Binder edits at the surface of a Streptomyces DUF4352 protein

The surface covered by the binder combines a short helix, parts of neighbouring strands and several loops, one of them rich in glycine. It belongs to a DUF4352 domain-containing protein from Streptomyces and offers hydrophobic side chains, exposed backbone and a few charges. All structures and binding outcomes here are computed by a model, and none is measured.

Target sequence: MRWIRATVAARLPVAAAMTACLLGVSAGTVTAAAAPAKDVAAWGETLEWDDGLAVTASQPVRFTPSDTSIGHDPGNQAVKWKIKVHNGTDEPFKAILMTVNVKSGADGETCEQIFDGKLGGGITGTVSPGSSGTAEFAFDVPSDQLNTVDLEVTPGLDYDGMHWVGAVK

Starting binder, 80 residues: QIERLKELFEEAIESGEPPIIIAEFSAEILNSRELLEEMFAEIGAELKYPFPKSDDSATVVVRYKGRNLRLAVIDPSELQ

Predicted starting complex, target first:
């Protein structure tokens, strides 16, 4: 049987929580999102949500995307991170709704995501309880904003995003 | 509905922040690059990547009106 349905989960200021309800999540699953334990981390540090899901964002690495990449402007610096998810919960973790976003500069400009080969595709499959998964994500950072970079990981719709901040060396 | 997906694409290109678009496709559709290409072409989008995640899900990147849009594509009937 073939069928198609479409839904939006947009991160809007106040309406982001309302958008999560529009995803067809049943009213019986309206639980408070796992609150971030803290804060803002440096590159390489691990942040953990209240349920035991933990994420580590690597040191950023400059790179040159291939000729078949999408999302890169030659005037910008392409930067990639390895994101590791450790599933400290007792449930399987599926990363299909995990997002990684990058902002840069004093005004927090949104950086375009770069897709190149496997870059940007995310973690494949399910991360079993007690296990870890990794994937690389790449972003196009204005060359004059590399000293102020904010990477946010949101593991799913029930999670508040957590941030890593620093300079790209 | 394919028309609803086009409406979501229009909303996404008007947004100041990159949204997550969730599309519920049957496993038959999401596991066929040819079907995905044909479906997106009907609404004026070019499939750039499928990134298969499982037999019932994929991350998909399309080009639409000069923008790169990322979709989570899921068959919810396979999640039970």
């Amino acid at each position: 049987m073939r069928w198609i349905r479409a839904t939006v989960a947009a991160r809007l200021p106040v309406a982001a929580a309302m958008t999560a309800c529009l995803l067809g999540v049943s009213a019986g699953t309206v639980t408070a999102a796992a609150a971030p334990a803290k804060d803002v981390a440096a590159w390489g540090e691990t942040l953990e949500w209240d349920d035991g899901l933990a994420v580590t964002a690597s040191q950023p690495v400059r790179f040159t995307p291939s000729d078949t990449s999408i999302g890169h402007d030659p005037g910008n610096q392409a930067v990639k991170w390895k994101i590791k998810v450790h599933n400290g919960t007792d449930e399987p973790f599926k990363a299909i709704l995990m997002t990684v976003n990058v902002k840069s500069g004093a005004d927090g400009e949104t950086c375009e995501q770069i897709f190149d080969g496997k870059l940007g595709g995310g973690i494949t499959g399910t991360v079993s309880p007690g296990s870890s998964g990794t994937a690389e994500f790449a972003f196009d950072v204005p060359s004059d904003q590399l000293n102020t970079v904010d990477l946010e990981v949101t593991p799913g719709l029930d999670y508040d995003g957590m941030h890593w901040v620093g300079a790209v060396k | 509905q394919i028309e609803r997906l086009k409406e979501l694409f229009e909303e996404a290109i008007e947004s100041g922040e990159p949204p997550i678009i969730i599309a519920e496709f049957s496993a038959e559709i999401l596991n066929s690059r040819e079907l995905l290409e044909e479906m997106f072409a009907e609404i004026g989008a070019e499939l750039k990547y499928p990134f298969p995640k499982s037999d019932d899900s994929a991350t998909v990147v399309v080009r639409y009106k000069g923008r790169n849009l990322r979709l989570a594509v899921i068959d919810p009937s396979e999640l039970q």

The starting binder lays strand residues against the target's Ile96, Leu97 and Phe115, and a loop carrying Tyr49 and Phe51 against the target's Phe115 to Gly121 stretch. It also touches the target's N-terminal segment. Each variant is built on and compared with the template, the best design so far. Edited positions always belong to the binder.

The first variant puts asparagine in place of Pro18, glycine in place of Ile20 and isoleucine in place of Thr59, and predicted binding is improved. Pro18, in a loop, only grazes the target, whereas Asn18 hydrogen bonds through its backbone to target Asn101 and through its side chain to the backbone of Cys111. On the second strand, Ile59 turns a marginal contact with target Ile96 into hydrophobic packing. Gly20 gives up packing on target Thr99, and its backbone pairs with Arg11 instead of Ala9. The pose shifts and the credit cannot be divided. All three edits enter the template.

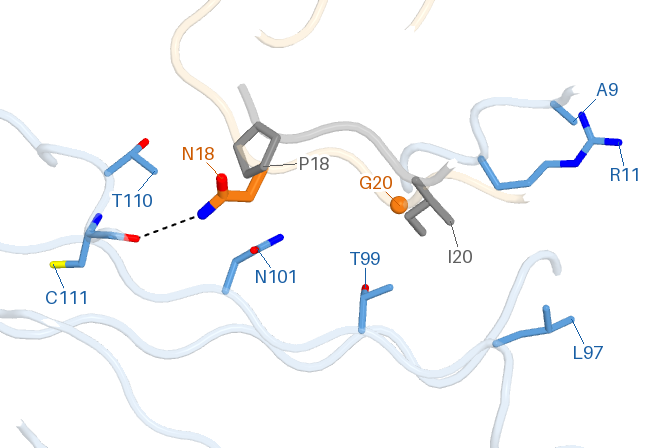
Glycine for Ile20 and asparagine for Pro18 near target Arg11, Thr99, Asn101 and Cys111, with old side chains gray, new ones orange and target residues blue. Only one of the repeated predictions is pictured each time, with dashes for its possible hydrogen bonds; the text follows the consensus of the predictions, so the two can differ.

Proline in place of Lys48, with valine in place of Glu78, is predicted to strengthen binding. Lys48 only brushes target Ile70, while the proline ring rests against it and may also stiffen the loop. Position 78, previously without lasting contact, gains a hydrogen bond to target Lys94, though through its backbone, so the valine side chain's role is unclear. The binder settles differently, and both edits are carried forward.

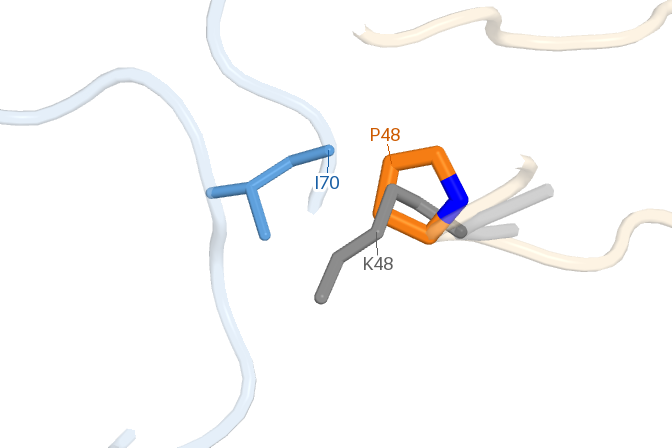
Proline for Lys48 beside target Ile70.

With tyrosine in place of Asn18 and tryptophan in place of Pro19, predicted binding is reduced. The hydrogen bonds to target Asn101 and Cys111 disappear, and the new rings merely skim Leu12 and Asn101. Bulk seems a poor substitute for polar pairing in this loop, and the template is kept.

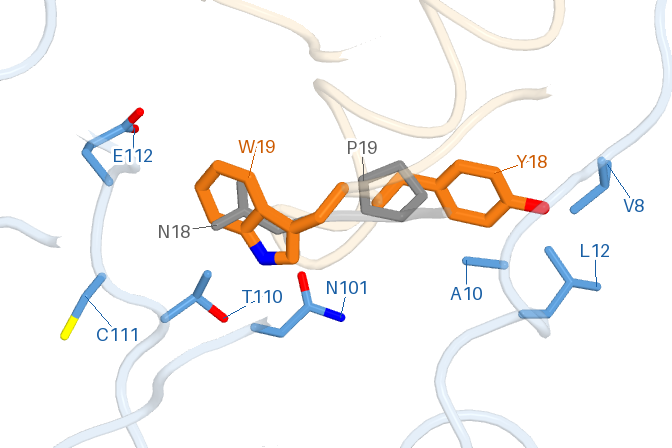
Tyrosine for Asn18 and tryptophan for Pro19 near target Leu12, Asn101 and Cys111.

Phenylalanine in place of Asn18, tyrosine in place of Ile29 and tryptophan in place of Gln80 are predicted to weaken binding greatly. Phe18 lies on target Thr110 but makes neither of asparagine's hydrogen bonds, and the binder's last residue loses its backbone bond to target Lys94. Tyr29, on the second helix, reaches target Arg2, apparently without making up for these losses.

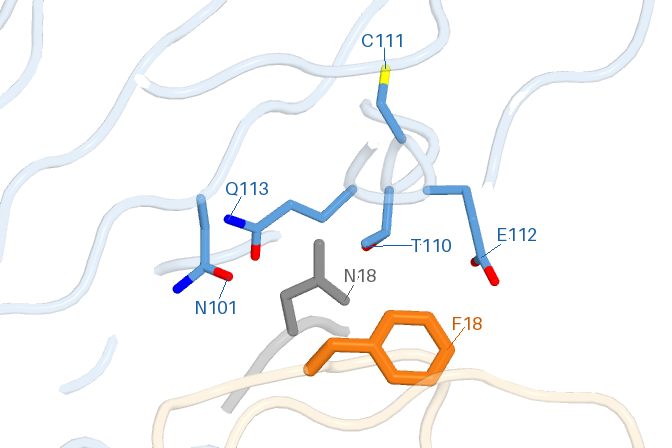
Phenylalanine for Asn18 near target Asn101, Thr110 and Cys111.

Valine in place of Leu5 and glutamine in place of Arg67 leave predicted binding reduced. Arg67, on the third strand, forms a salt bridge with target Glu112, and neutral glutamine holds no contact there. The lost charge pair is the likelier cause, although the pose also moves, Val5 meets target Ala6 and binder Asn68 picks up a hydrogen bond to Glu112.

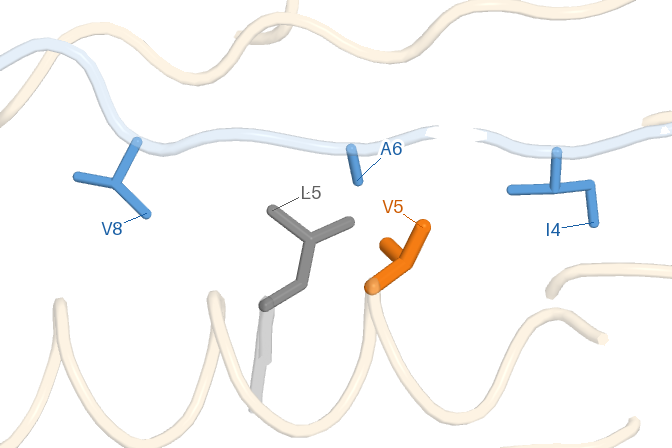
Valine for Leu5 near target Ile4, Ala6 and Val8.

Next, threonine in place of Ser57 and valine in place of Ala72 are predicted to weaken binding. Both strand positions still touch target Ile96, and Val72 also reaches Leu97, but the binder shifts and its Ile74 leaves Ile96. The branched side chains may crowd a site that small residues already fill.

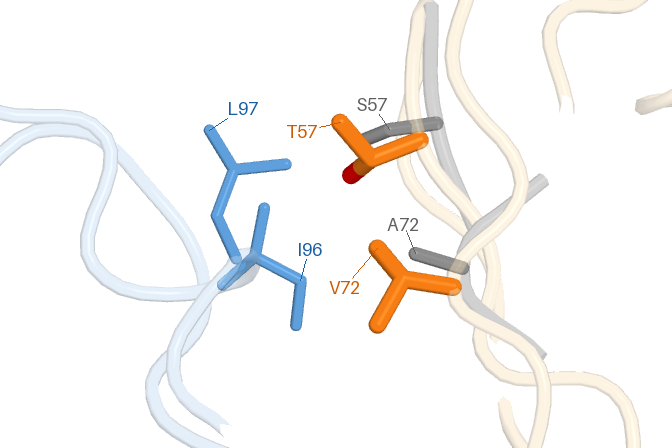
Valine for Ala72 and threonine for Ser57 beside target Ile96 and Leu97.

Glutamate in place of each of Arg4, Gly20 and Ser26 sharply reduces predicted binding. Positions 4 and 26 have little contact before or after, while Glu20 presses on target Trp3 and Thr99 and pairs with the backbone of Ile4. In the altered pose, binder Asn18 loses its bond to target Asn101 and binder Arg70 its bond to Gly120, which may outweigh the new contacts.

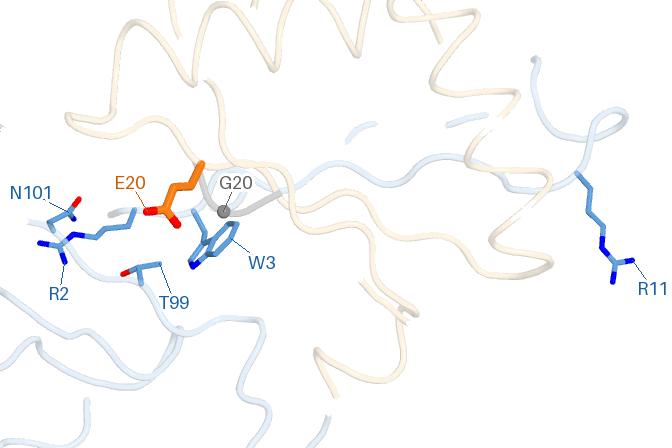
Glutamate for Gly20 near target Trp3, Thr99 and Asn101.

When alanine stands in place of Leu5 and histidine in place of Ile74, predicted binding is much reduced. Neither residue at position 5 holds a contact. Ile74, on the third strand, packs against target Ile96, whereas the more polar histidine only grazes Lys94 as the binder moves. Lost hydrophobic packing is the natural inference, though shortening Leu5 could also disturb the binder's first helix.

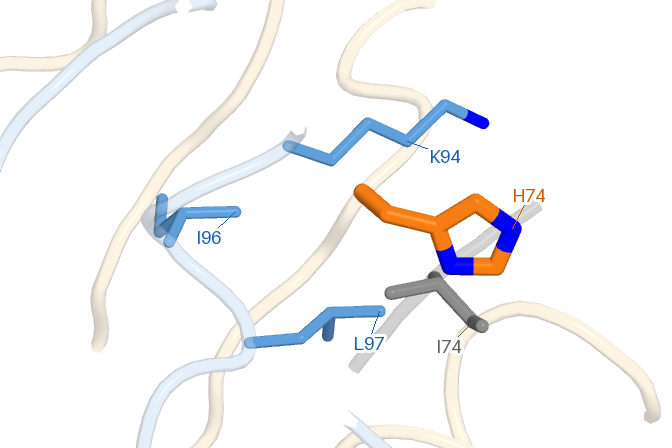
Histidine for Ile74 near target Lys94, Ile96 and Leu97.

Histidine in place of Ile22, phenylalanine in place of Tyr49 and tyrosine in place of Ser57 together weaken predicted binding. His22 keeps the contacts with target Leu97 and Leu157 but brings a polar ring to hydrophobic partners. Phe49 preserves the aromatic packing yet lacks the hydroxyl that bonds to the backbone of target Gly117. Tyr57 stays on target Ile96 and adds a bond to the Gly125 backbone. With the pose changed too, no single cause stands out.

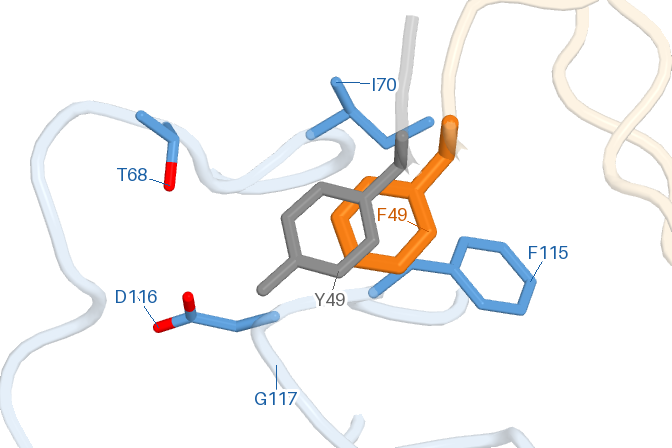
Phenylalanine for Tyr49 among target Ile70, Phe115, Asp116 and Gly117.

A variant with valine in place of Asn18 and serine in place of Glu24 is predicted to bind far more weakly. Val18 retains the backbone bond to target Asn101 and touches Thr110, but its side chain cannot hydrogen bond to Cys111. Position 24 has little contact either way, which points toward the asparagine amide, although the pose also shifts.

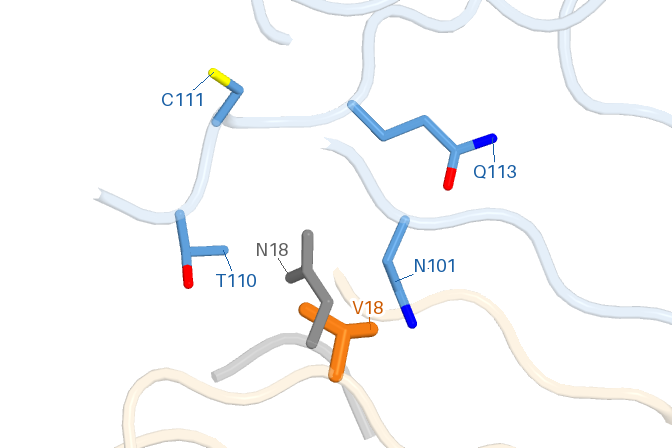
Valine for Asn18 near target Asn101, Thr110 and Cys111.

Glycine in place of Asn18, combined with threonine in place of Ile59, weakens predicted binding severely. Gly18 loses the bonds to target Asn101 and Cys111, so removing the side chain appears no more helpful than enlarging it. Thr59, the starting residue, trades packing on target Ile96 for a bond to the Gly121 backbone, while the repositioned binder's Arg70 lets go of Gly120.

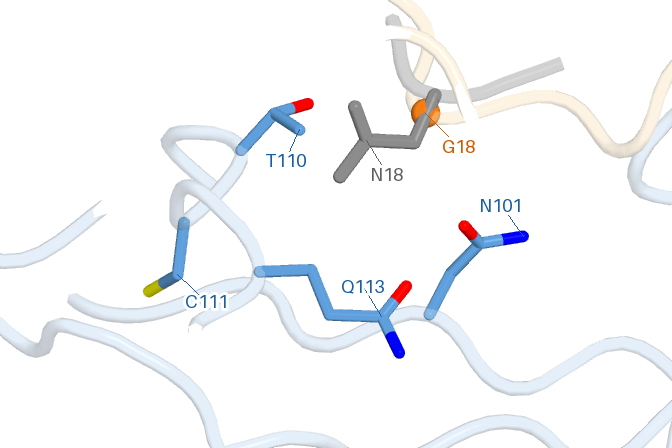
Glycine for Asn18 near target Asn101, Thr110 and Cys111.

With tyrosine in place of Pro48, methionine in place of Phe51 and asparagine in place of Arg70, predicted binding falls steeply. Tyr48 still meets target Ile70, but Met51 keeps only Gly121 from the Phe115, Lys118, Gly120 and Gly121 surface that the ring covers. The shorter Asn70 bonds to target Gln113 instead of the backbones of Met98 and Gly120. The pose changes and binder Tyr49 loses its packing, suggesting that these neighbours work as a unit.

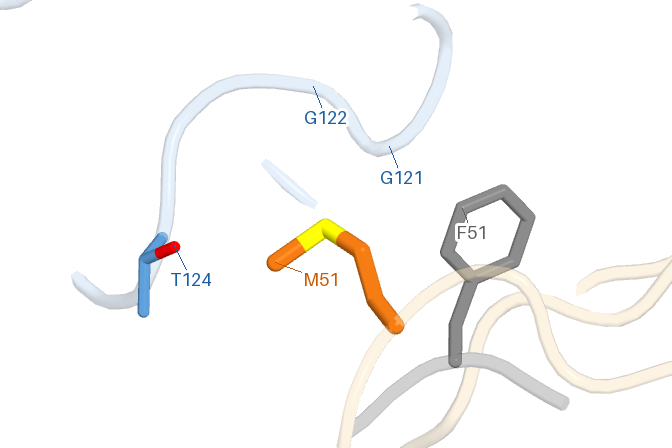
Methionine for Phe51 near target Gly121, Gly122 and Thr124, with the old binder laid onto the new pose.

Aspartate in place of Glu24 and tyrosine in place of Phe51 are predicted to weaken binding. Tyr51 keeps the ring's contacts and adds a hydrogen bond to the backbone of target Leu119, and Asp24 gains contact with Thr7. These local gains do not explain the outcome, but the accompanying shift takes binder Ile74 off target Ile96, which may.

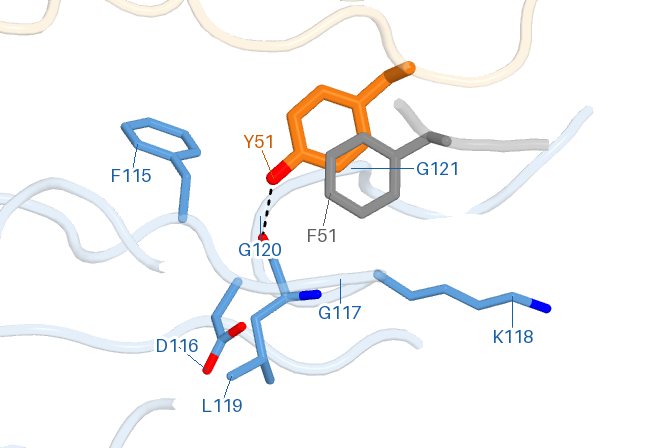
Tyrosine for Phe51 against target Phe115, Lys118, Leu119, Gly120 and Gly121.

Leucine in place of Gln1, alanine in place of Glu17 and glycine in place of Arg67 reduce predicted binding drastically. The variant cannot be placed on the target with confidence, so its contacts are unknown. In the template, Gln1 holds no contact, while Glu17 and Arg67 form salt bridges with target Lys103 and Glu112. Removing both charges plausibly costs the binder its orientation.

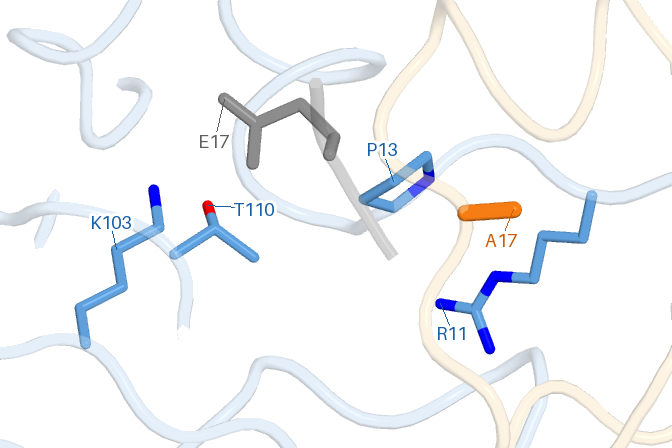
Alanine for Glu17 near target Lys103 and Thr110, with the variant laid onto the earlier design's pose.

Predicted binding is reduced by valine in place of Ile22, methionine in place of Tyr49 and glutamate in place of Phe51. Val22 keeps target Leu97 but exchanges Leu157 for Trp3. Met49 stays on target Ile70 and Phe115 without reaching Asp116 or Gly117, and Glu51 leaves the surface as the pose changes. Flexible or charged side chains probably cover the glycine-rich loop less well than flat rings.

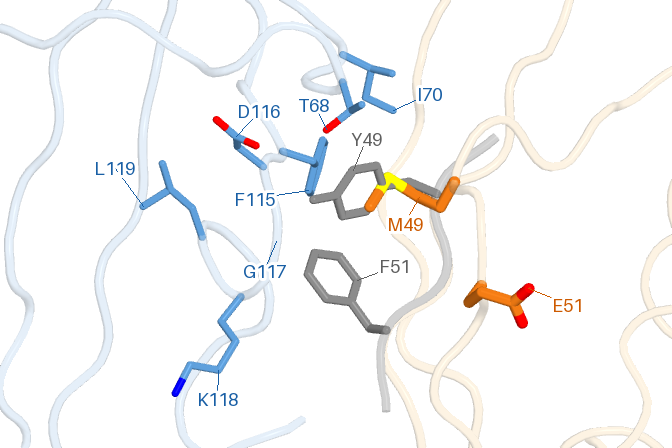
Methionine for Tyr49 and glutamate for Phe51 near target Ile70, Phe115, Gly117 and Lys118.

Isoleucine in place of Gln1, valine in place of Arg4 and threonine in place of Asn68 are predicted to weaken binding considerably. Ile1 and Val4 gain contacts on the target's N-terminal segment, and Thr68 packs on target Ile70 and Phe115, which asparagine only brushes. Binder Phe51 loses target Lys118, but the contacts do not account for so large a decline.

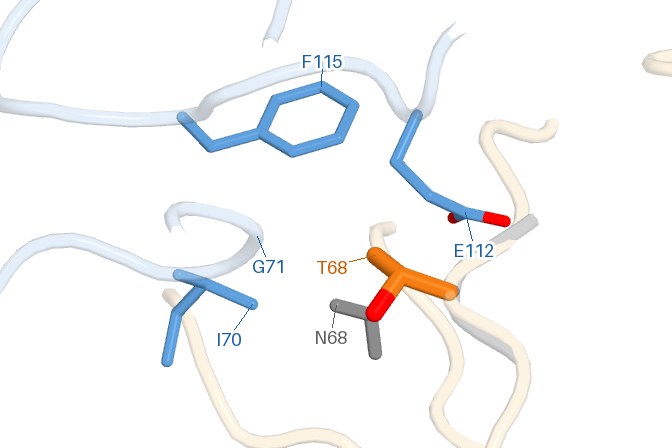
Threonine for Asn68 near target Ile70, Glu112 and Phe115.

The best design overall is the second variant, which carries Asn18, Gly20, Pro48, Ile59 and Val78. It is predicted to bind better than the starting binder, and its interface is modelled with confidence.

Final binder: QIERLKELFEEAIESGENPGIIAEFSAEILNSRELLEEMFAEIGAELPYPFPKSDDSAIVVVRYKGRNLRLAVIDPSVLQ

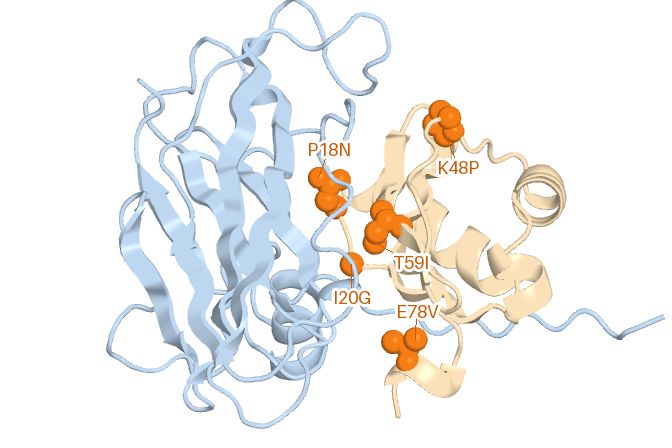
The whole final complex, with the target pale blue, the binder pale orange and side chains that differ from the start as orange spheres.

Because every variant combines edits, the preferences at single positions remain inferences. The predictions favor hydrophobic cover for target Ile96 and Leu97, supplied by isoleucines at binder positions 22, 59 and 74 and by Leu79, with small residues at 57 and 72. Around target Ile70, Phe115 and the glycine-rich loop, they favor Pro48, Tyr49 with its hydroxyl, Phe51 and Val61, together with an Arg70 long enough to reach the target backbone. The favored polar anchors are binder Asn18 at target Asn101 and Cys111, acidic Glu17 opposite Lys103, basic Arg67 opposite Glu112, and backbone bonds from positions 78 and 80 to Lys94. The predictions argue against replacing Asn18 with aromatic, aliphatic or glycine residues, removing the paired charges, crowding or adding polarity around target Ile96, and relying on extra contacts with the target's N-terminal segment.